A serine at the tip of a helix, flanked by a glutamine and a glycine, sat at the centre of the modelled site on the target, a DUF3887 domain-containing protein from Verrucomicrobiota. The binder was an antibody Fv. All structures and outcomes here came from prediction, and none was measured at the bench.

Target sequence: MKTPFALLLLGSLLAFTPATTFAQTKQPVPELINQGLNAYAQSGLNTALQIWLQNSLLDRGTLLRGELAALKQADATYGLFESGEVMHVAIITPRVTRVYLVLYYERAPLWAWFDLYKTRSGHQVISDVFFSPKVQVILPADVSGL

Starting design: VH: EVQLVESGGGLVQPGGSLRLSCAASGFIFSYSFLSWVRQAPGKGLEWVSVISLDGSTSYADSVKGRFTISRHNSKNTLYLQMNSLRAEDTAVYYCARTHNDSLVWGQGTTVTVSS VL: DIVMTQSPSFLSASVGDRVTITCRASQGIDDDLAWYQQKPGKAPKLLIYAASRLQSGVPSRFSGSGSGTEFTLTISSLQPEDFATYYCQQSYGLPPYTFGQGTKLEIK

In silico complex, binder last:
Amino acid sequence: MKTPFALLLLGSLLAFTPATTFAQTKQPVPELINQGLNAYAQSGLNTALQIWLQNSLLDRGTLLRGELAALKQADATYGLFESGEVMHVAIITPRVTRVYLVLYYERAPLWAWFDLYKTRSGHQVISDVFFSPKVQVILPADVSGL
Amino acid sequence: EVQLVESGGGLVQPGGSLRLSCAASGFIFSYSFLSWVRQAPGKGLEWVSVISLDGSTSYADSVKGRFTISRHNSKNTLYLQMNSLRAEDTAVYYCARTHNDSLVWGQGTTVTVSS
Amino acid sequence: DIVMTQSPSFLSASVGDRVTITCRASQGIDDDLAWYQQKPGKAPKLLIYAASRLQSGVPSRFSGSGSGTEFTLTISSLQPEDFATYYCQQSYGLPPYTFGQGTKLEIK
């Protein structure tokens, strides 16, 4: 008796709707995010920024200096960086993805989102970033469980 | 405990080749930036090359086209292939890992290029 | 390339002295600077990273300061084991990551 009766009750029919099926798929974490997190933990913040900002129109100069302020402050005052965790991946369009993450330091977390843009060659680049010590500034209410 | 142990140094004639190895332990090798730095006898430190965790490489102009940095993540080993060696390549060669955007050094291996 | 210039190249001092070594970058490098100590026949040892942060296990008589183009390593009370050559290195942006020419510190 391995009938998918429970499956039929969940789907209310033989198959998921196209929108439901798409929404059920867990979104993969972009490799660029993980490479930078791993480099941060093992090599340092400037090394992570080299990874994250490669091929990006963002740079460490004037245009990105404001967006990096909270990150630089956390790196200086929250103790050593330990690890990062992706909280949520939101597909905005087929070519634009927003990734919500938390950075764990010895003494406090720092919250962030990164926008990734998929170029026509298939490479992803980080097109924008934002960091805050306040989770409600970063995560939408429905993602934070508030 | 972080350990970086270089080997493969020796005496070689100008125009010759030599491959340096660096055995690493005590950190996650595959997530680390790794470098070679050299010091000619009685001279200061000279940055030679770096390899990132994704395999991207960069070289000092003085060695570009002659030296190749590489890594074997499953063996925790960094390499430096040195070709077309010149007398000015005579130095102690240090393996290093990047940590806190700074270097943690091995003991070095000596390369002597002379006829 | 970013040129790193140390001064003085050579320094003679007595045990107990306060010693200051400076490092100048040819362009702004924020706080992306490290200080290393090297004793004869030994590998360099990290003292200071991010211009002012003391590496674990390094005595508190060592301190670093500066940002932008001007940086200072200070030994507040020189000890016999502090005779060495000191190097600064920048880690700003993309390679190369250049070193200063070194400062040799000798006991008087």

Residues are numbered sequentially along each chain, not by an antibody scheme. The serine, target Ser43, was hydrogen-bonded to the backbones of heavy-chain Phe33, Thr98, Asn100 and Asp101, while heavy-chain Ile28, Tyr31 and Arg97 gathered around target Gln42. The light chain reached target Asn46, Gln50 and Arg60 and, farther along, Asp75 and Ala76.

The first mutant carried heavy-chain T98Y in CDR-H3, and predicted affinity rose. Like the threonine, the tyrosine lay against target Ser43 and hydrogen-bonded to it through the backbone. The differences appeared elsewhere: heavy-chain Phe33 settled against Ser43, the backbone of light-chain Ser91 bonded to target Asn46, and heavy-chain Asp101 lost a hydrogen bond to target Thr47. The bulkier ring may have adjusted how the neighbouring loops sat. T98Y was carried forward.

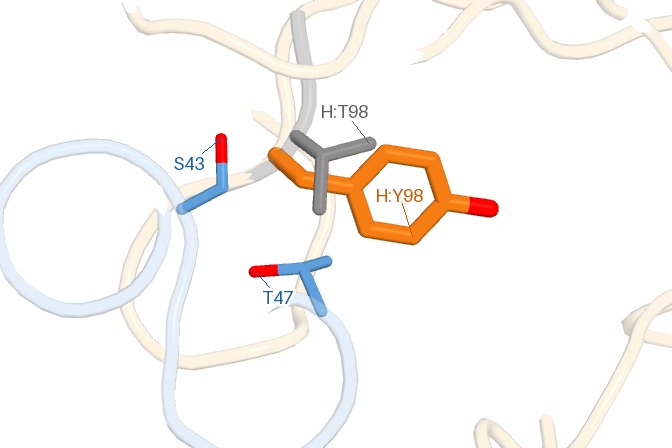
Heavy-chain T98Y beside target Ser43 and Thr47, with the old side chain in gray, the new one in orange and target residues in blue. In every panel, a dashed line is a polar contact in that particular model; the text follows the consensus of the predictions, so the two can differ.

Heavy-chain H99K in CDR-H3, together with light-chain L94V in CDR-L3, was favored by the calculation over the best design so far. The histidine had only grazed target Ala41, Gln42 and Ser43, and the lysine stayed just as marginal beside the latter two. The shorter valine drew back from target Gln50, against which the leucine had rested. Heavy-chain Leu53 gained contact with target Ala39, while light-chain Asp32 lost a salt bridge to target Lys72. These shifts did not clearly explain the gain, and neither mutation could be credited alone. Both were kept.

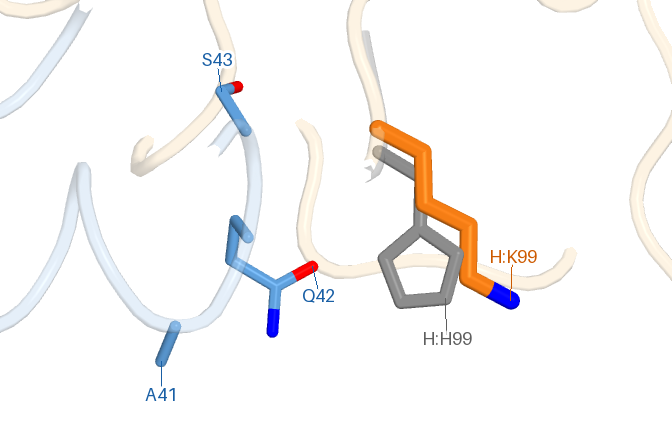
Heavy-chain H99K with target Ala41, Gln42 and Ser43.

With heavy-chain F27T in CDR-H1, predicted affinity fell sharply. The phenylalanine had made only glancing contact with target Gln42, yet without it the antibody could not be placed on the target with confidence. An aromatic residue here commonly tucks into the antibody and supports CDR-H1, so a small polar threonine may have left the loop poorly braced. The mutation was dropped.

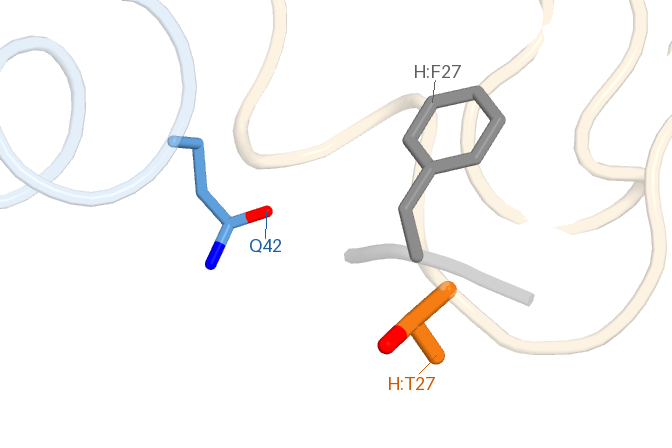
Heavy-chain F27T, overlaid on the earlier design's pose, near target Gln42.

Heavy-chain S32K, also in CDR-H1, gave a much poorer predicted binder. The serine had sat at the fringe of target Gln42 and Ser43, whereas the lysine pressed against Gln42 and hydrogen-bonded to its backbone. In exchange, heavy-chain Ile28 and Arg97 lost their hydrogen bonds to that glutamine. The long, charged side chain probably crowded a target residue that was already well served by its partners. Ser32 stayed.

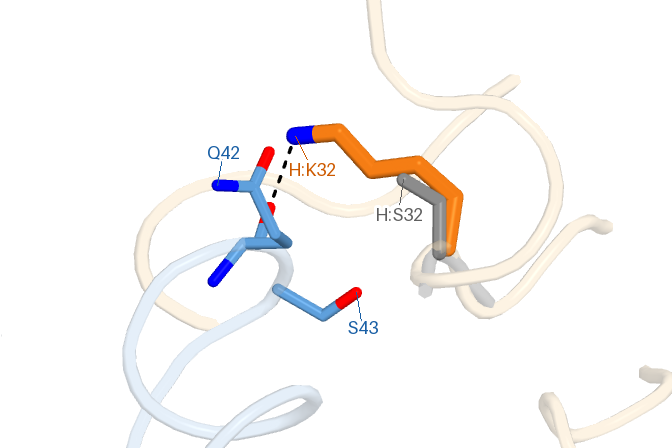
Heavy-chain S32K beside target Gln42 and Ser43.

The mutant pairing heavy-chain F33T in CDR-H1 with light-chain P95T in CDR-L3 was far inferior by the score. Thr33 kept the backbone hydrogen bond to target Ser43 but lost the ring's packing against Ser43, Thr47 and Ile51. Light-chain Thr95 gave up the proline's faint contact with target Gln50. Polar contacts shifted in both directions, the losses including a salt bridge from light-chain Asp30 to target Lys72. Uncovering the nonpolar surface around target Ile51 was a plausible cause, though removing a rigid proline could also have contributed. Neither mutation was kept.

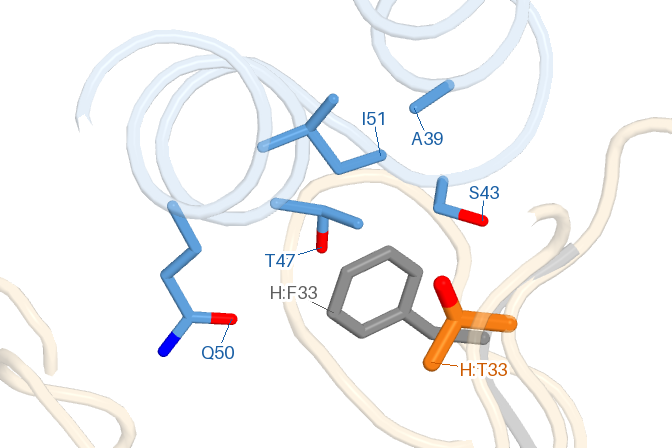
Heavy-chain F33T among target Ala39, Ser43, Thr47, Gln50 and Ile51.

Heavy-chain Y98T, a return to the starting residue, was expected to hurt binding. Once again both residues made the same contacts with target Ser43. Heavy-chain Asp101 regained its hydrogen bond to target Thr47, but bonds from heavy-chain Asp54 to target Gln54 and from light-chain Tyr97 to target Asn46 disappeared. Tyrosine had now outscored threonine in two backgrounds, apparently through its effect on the wider interface, and it remained in place.

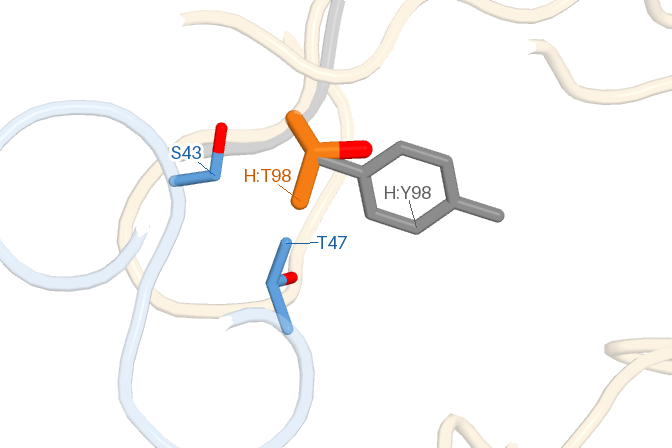
Heavy-chain Y98T next to target Ser43 and Thr47.

Heavy-chain D54N in CDR-H2 produced a better predicted binder. Aspartate and asparagine each hydrogen-bonded to target Gln54, so the contacts alone did not account for the difference. The two are nearly the same size, but the amide is neutral and can donate as well as accept a hydrogen bond. Facing an uncharged glutamine, it may have been cheaper to withdraw from water. D54N joined the best design so far.

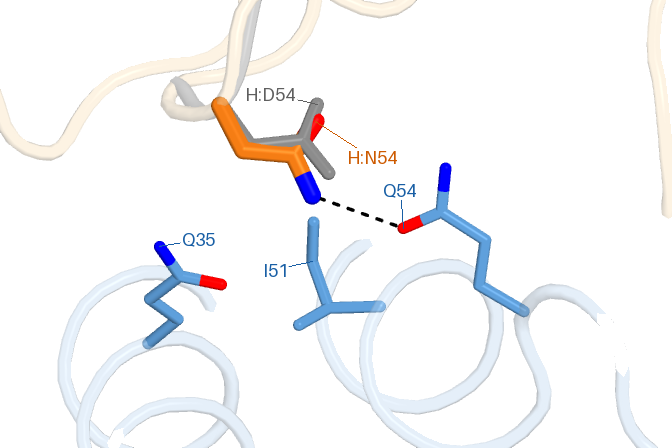
Heavy-chain D54N with target Gln35, Ile51 and Gln54.

Heavy-chain F27Y was strongly disfavored by the calculation. Tyrosine, like phenylalanine, only brushed target Gln42. However, heavy-chain Ile28 lost its hydrogen bond to Gln42, heavy-chain Arg97 lost its bond to that residue's backbone, and heavy-chain Phe33 left target Gln50. A new contact between light-chain Tyr92 and target Arg60 did not compensate. Since even an added hydroxyl was costly, the position seemed to need both the size and the nonpolar character of phenylalanine, which was retained.

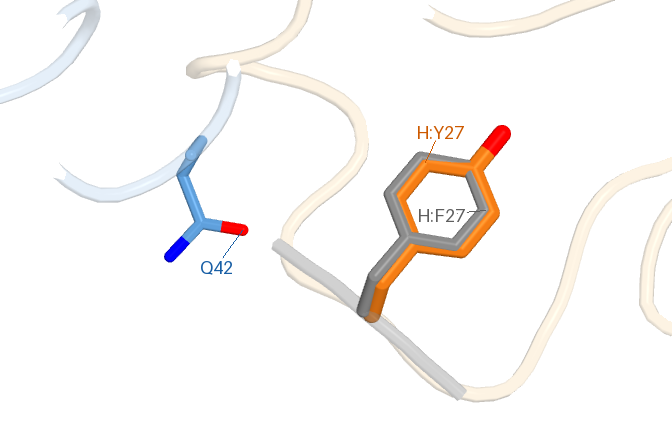
Heavy-chain F27Y near target Gln42.

Heavy-chain K99Q left predicted affinity essentially unchanged. Glutamine skimmed target Gln42 and Ser43 just as lysine had. A positive charge therefore appeared unnecessary at this position, and was unlikely to explain the earlier gain from the mutant containing H99K. The best design so far kept Lys99.

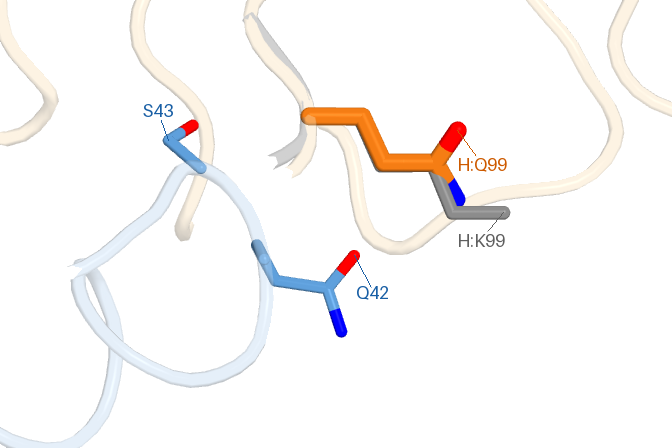
Heavy-chain K99Q beside target Gln42 and Ser43.

Combining heavy-chain F27V and F33L made predicted affinity fall steeply. Phe27 had lain at the edge of target Gln42, and Phe33 had covered target Thr47, Gln50 and Ile51. The mutant yielded no reliable arrangement of the complex, so its contacts could not be read. Both replacements were hydrophobic, suggesting that this property alone could not stand in for a ring at one or both positions. The two phenylalanines stayed.

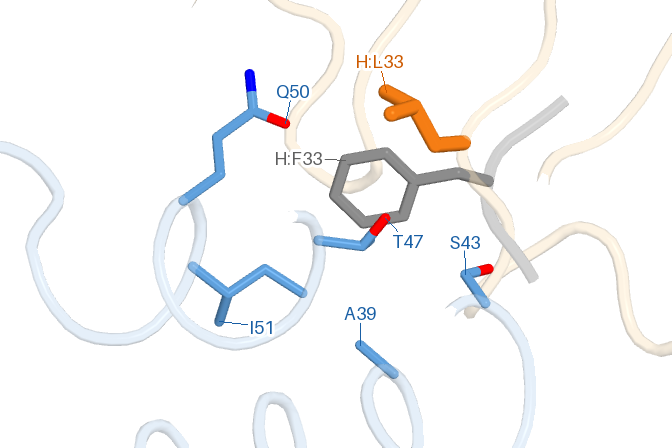
Heavy-chain F33L with target Ala39, Ser43, Thr47, Gln50 and Ile51.

Light-chain G93Q in CDR-L3 scored about level with the best design so far. The glycine backbone had hydrogen-bonded to target Asn46 and Arg60, whereas the glutamine held no lasting contact. Heavy-chain Phe33 gained contact with target Ala39, and heavy-chain Arg97 lost a hydrogen bond to target Gln42. The glycine's bonds seemed either dispensable or easily offset. The mutation was not adopted.

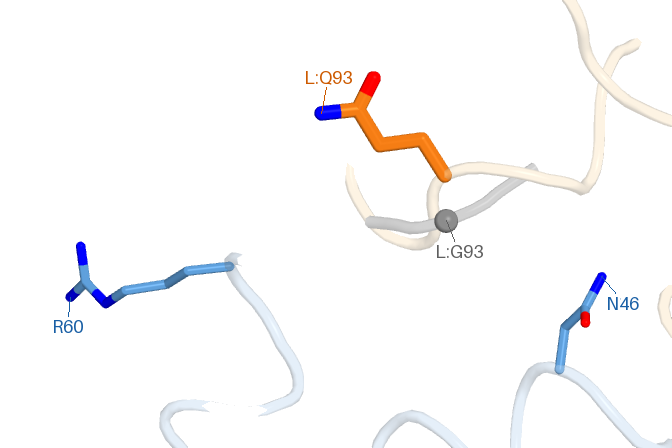
Light-chain G93Q near target Asn46 and Arg60.

A mutant with light-chain G93E, P95S and Y97M, all in CDR-L3, was superior by the score. Neither Glu93 nor Met97 engaged the target steadily, so the glycine's bonds to target Asn46 and Arg60 and the tyrosine's bonds to Asn46 and Gln50 were gone. Ser95, however, hydrogen-bonded to Gln50, which the proline had scarcely reached. Light-chain Tyr92 now lay against target Arg60 and bonded to it through the backbone, and heavy-chain Asp101 gained a bond to Asn46. Heavy-chain Phe33 lost contact with Gln50, and heavy-chain Arg97 and Tyr98 lost hydrogen bonds to target Gln42 and Ser43, respectively.

Replacing the proline may have let the loop settle differently, with the same polar target residues finding new partners, but the contribution of each mutation could not be separated. All three were carried forward.

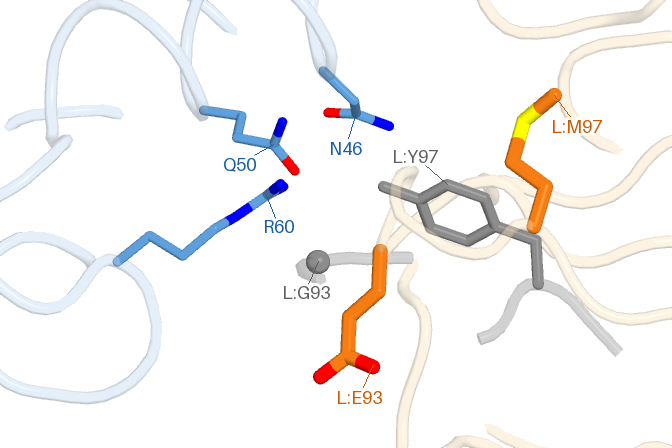
Light-chain G93E and Y97M with target Asn46, Gln50 and Arg60.

Heavy-chain D101G in CDR-H3, with light-chain Y49F in the framework and light-chain V94I in CDR-L3, was expected to hurt binding severely. Asp101 had bonded backbone to backbone with target Ser43, nestled against Gly44, Leu45 and Asn46, and hydrogen-bonded to the Asn46 side chain and the backbone of Leu45 through Thr47. Glycine retained only a trace of contact with Ser43. In the light chain, Phe49 lost a slight contact with target Leu80, and Ile94 kept target Thr47 and Gln50 but lost Asn46. Heavy-chain Tyr98 recovered its bond to Ser43.

A carboxylate is well suited to cap the exposed backbone amides at the start of a helix. Losing such a cap was the likeliest cause, although D101G was not tested alone. The mutant was set aside.

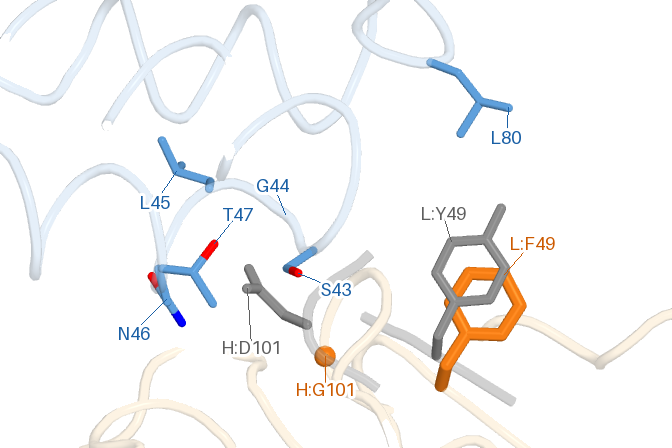
Heavy-chain D101G and light-chain Y49F with target Ser43 through Thr47 and Leu80.

Heavy-chain F33S in CDR-H1 plus heavy-chain R97Y in CDR-H3 gave a far poorer predicted binder. Ser33 preserved the backbone bond to target Ser43 but none of the ring's packing on Ser43, Thr47 and Ile51. Tyr97 found no stable contact to replace the arginine's bond to the backbone of target Gln42. Heavy-chain Leu53 and Tyr98 also parted from target Ala39 and Thr47, respectively. Either the lost ring or the lost hydrogen-bond donor could have been responsible, and neither mutation was kept.

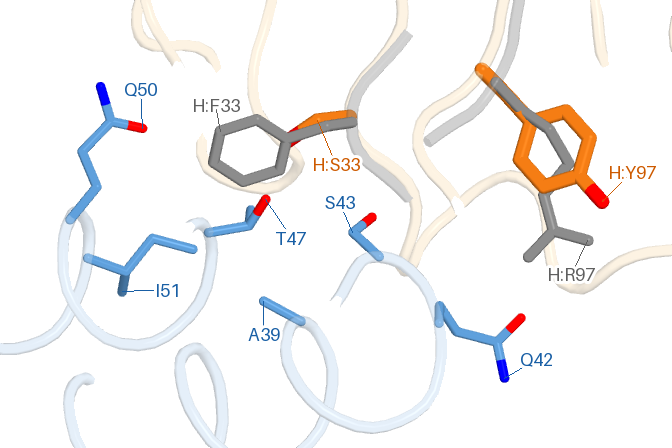
Heavy-chain F33S and R97Y among target Ala39, Gln42, Ser43, Thr47, Gln50 and Ile51.

The best design overall carried heavy-chain D54N, T98Y and H99K with light-chain G93E, L94V, P95S and Y97M. It was a far better predicted binder than the starting design, and its interface was modelled with confidence.

Final design: VH: EVQLVESGGGLVQPGGSLRLSCAASGFIFSYSFLSWVRQAPGKGLEWVSVISLNGSTSYADSVKGRFTISRHNSKNTLYLQMNSLRAEDTAVYYCARYKNDSLVWGQGTTVTVSS VL: DIVMTQSPSFLSASVGDRVTITCRASQGIDDDLAWYQQKPGKAPKLLIYAASRLQSGVPSRFSGSGSGTEFTLTISSLQPEDFATYYCQQSYEVSPMTFGQGTKLEIK

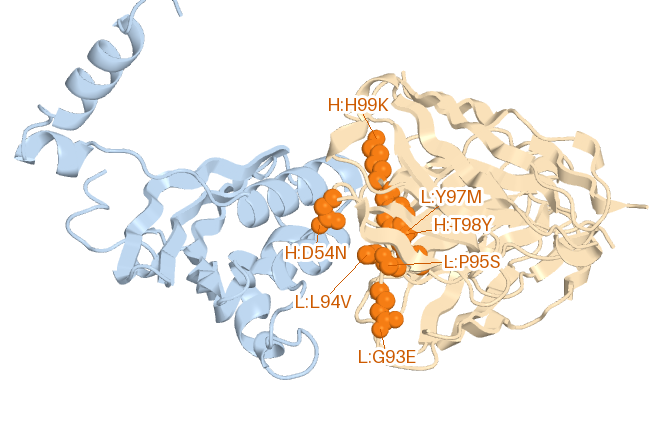
The whole final complex, with the target in pale blue, the binder in pale orange and side chains that differ from the start as orange spheres.

The predictions favored a binder that enclosed the turn between two helices, from target Gln42 to Thr47. Heavy-chain backbone groups held Ser43, an aspartate at heavy-chain 101 capped the following helix, and heavy-chain Ile28, Tyr31 and Arg97 surrounded Gln42. An aromatic ring at heavy-chain 33 covered target Thr47 and Ile51, with heavy-chain Leu53 alongside. Every mutant that replaced heavy-chain Phe33, Arg97 or Asp101 was strongly disfavored, though each carried more than one mutation.

Single heavy-chain mutations supported tyrosine over threonine at 98 and a neutral amide over an acid at 54, while lysine and glutamine served about equally at 99. On the light-chain side, the favored design placed Asp30 and Asp32 opposite target Lys72 and Arg60 and offered hydrogen bonds to Asn46 and Gln50, with some freedom in which CDR-L3 residues supplied them. The calculations argued against replacing the nonpolar ring of heavy-chain Phe27 or putting a long, charged side chain in place of heavy-chain Ser32: both residues hardly met the target, yet changing them appeared to unsettle the neighbours that did.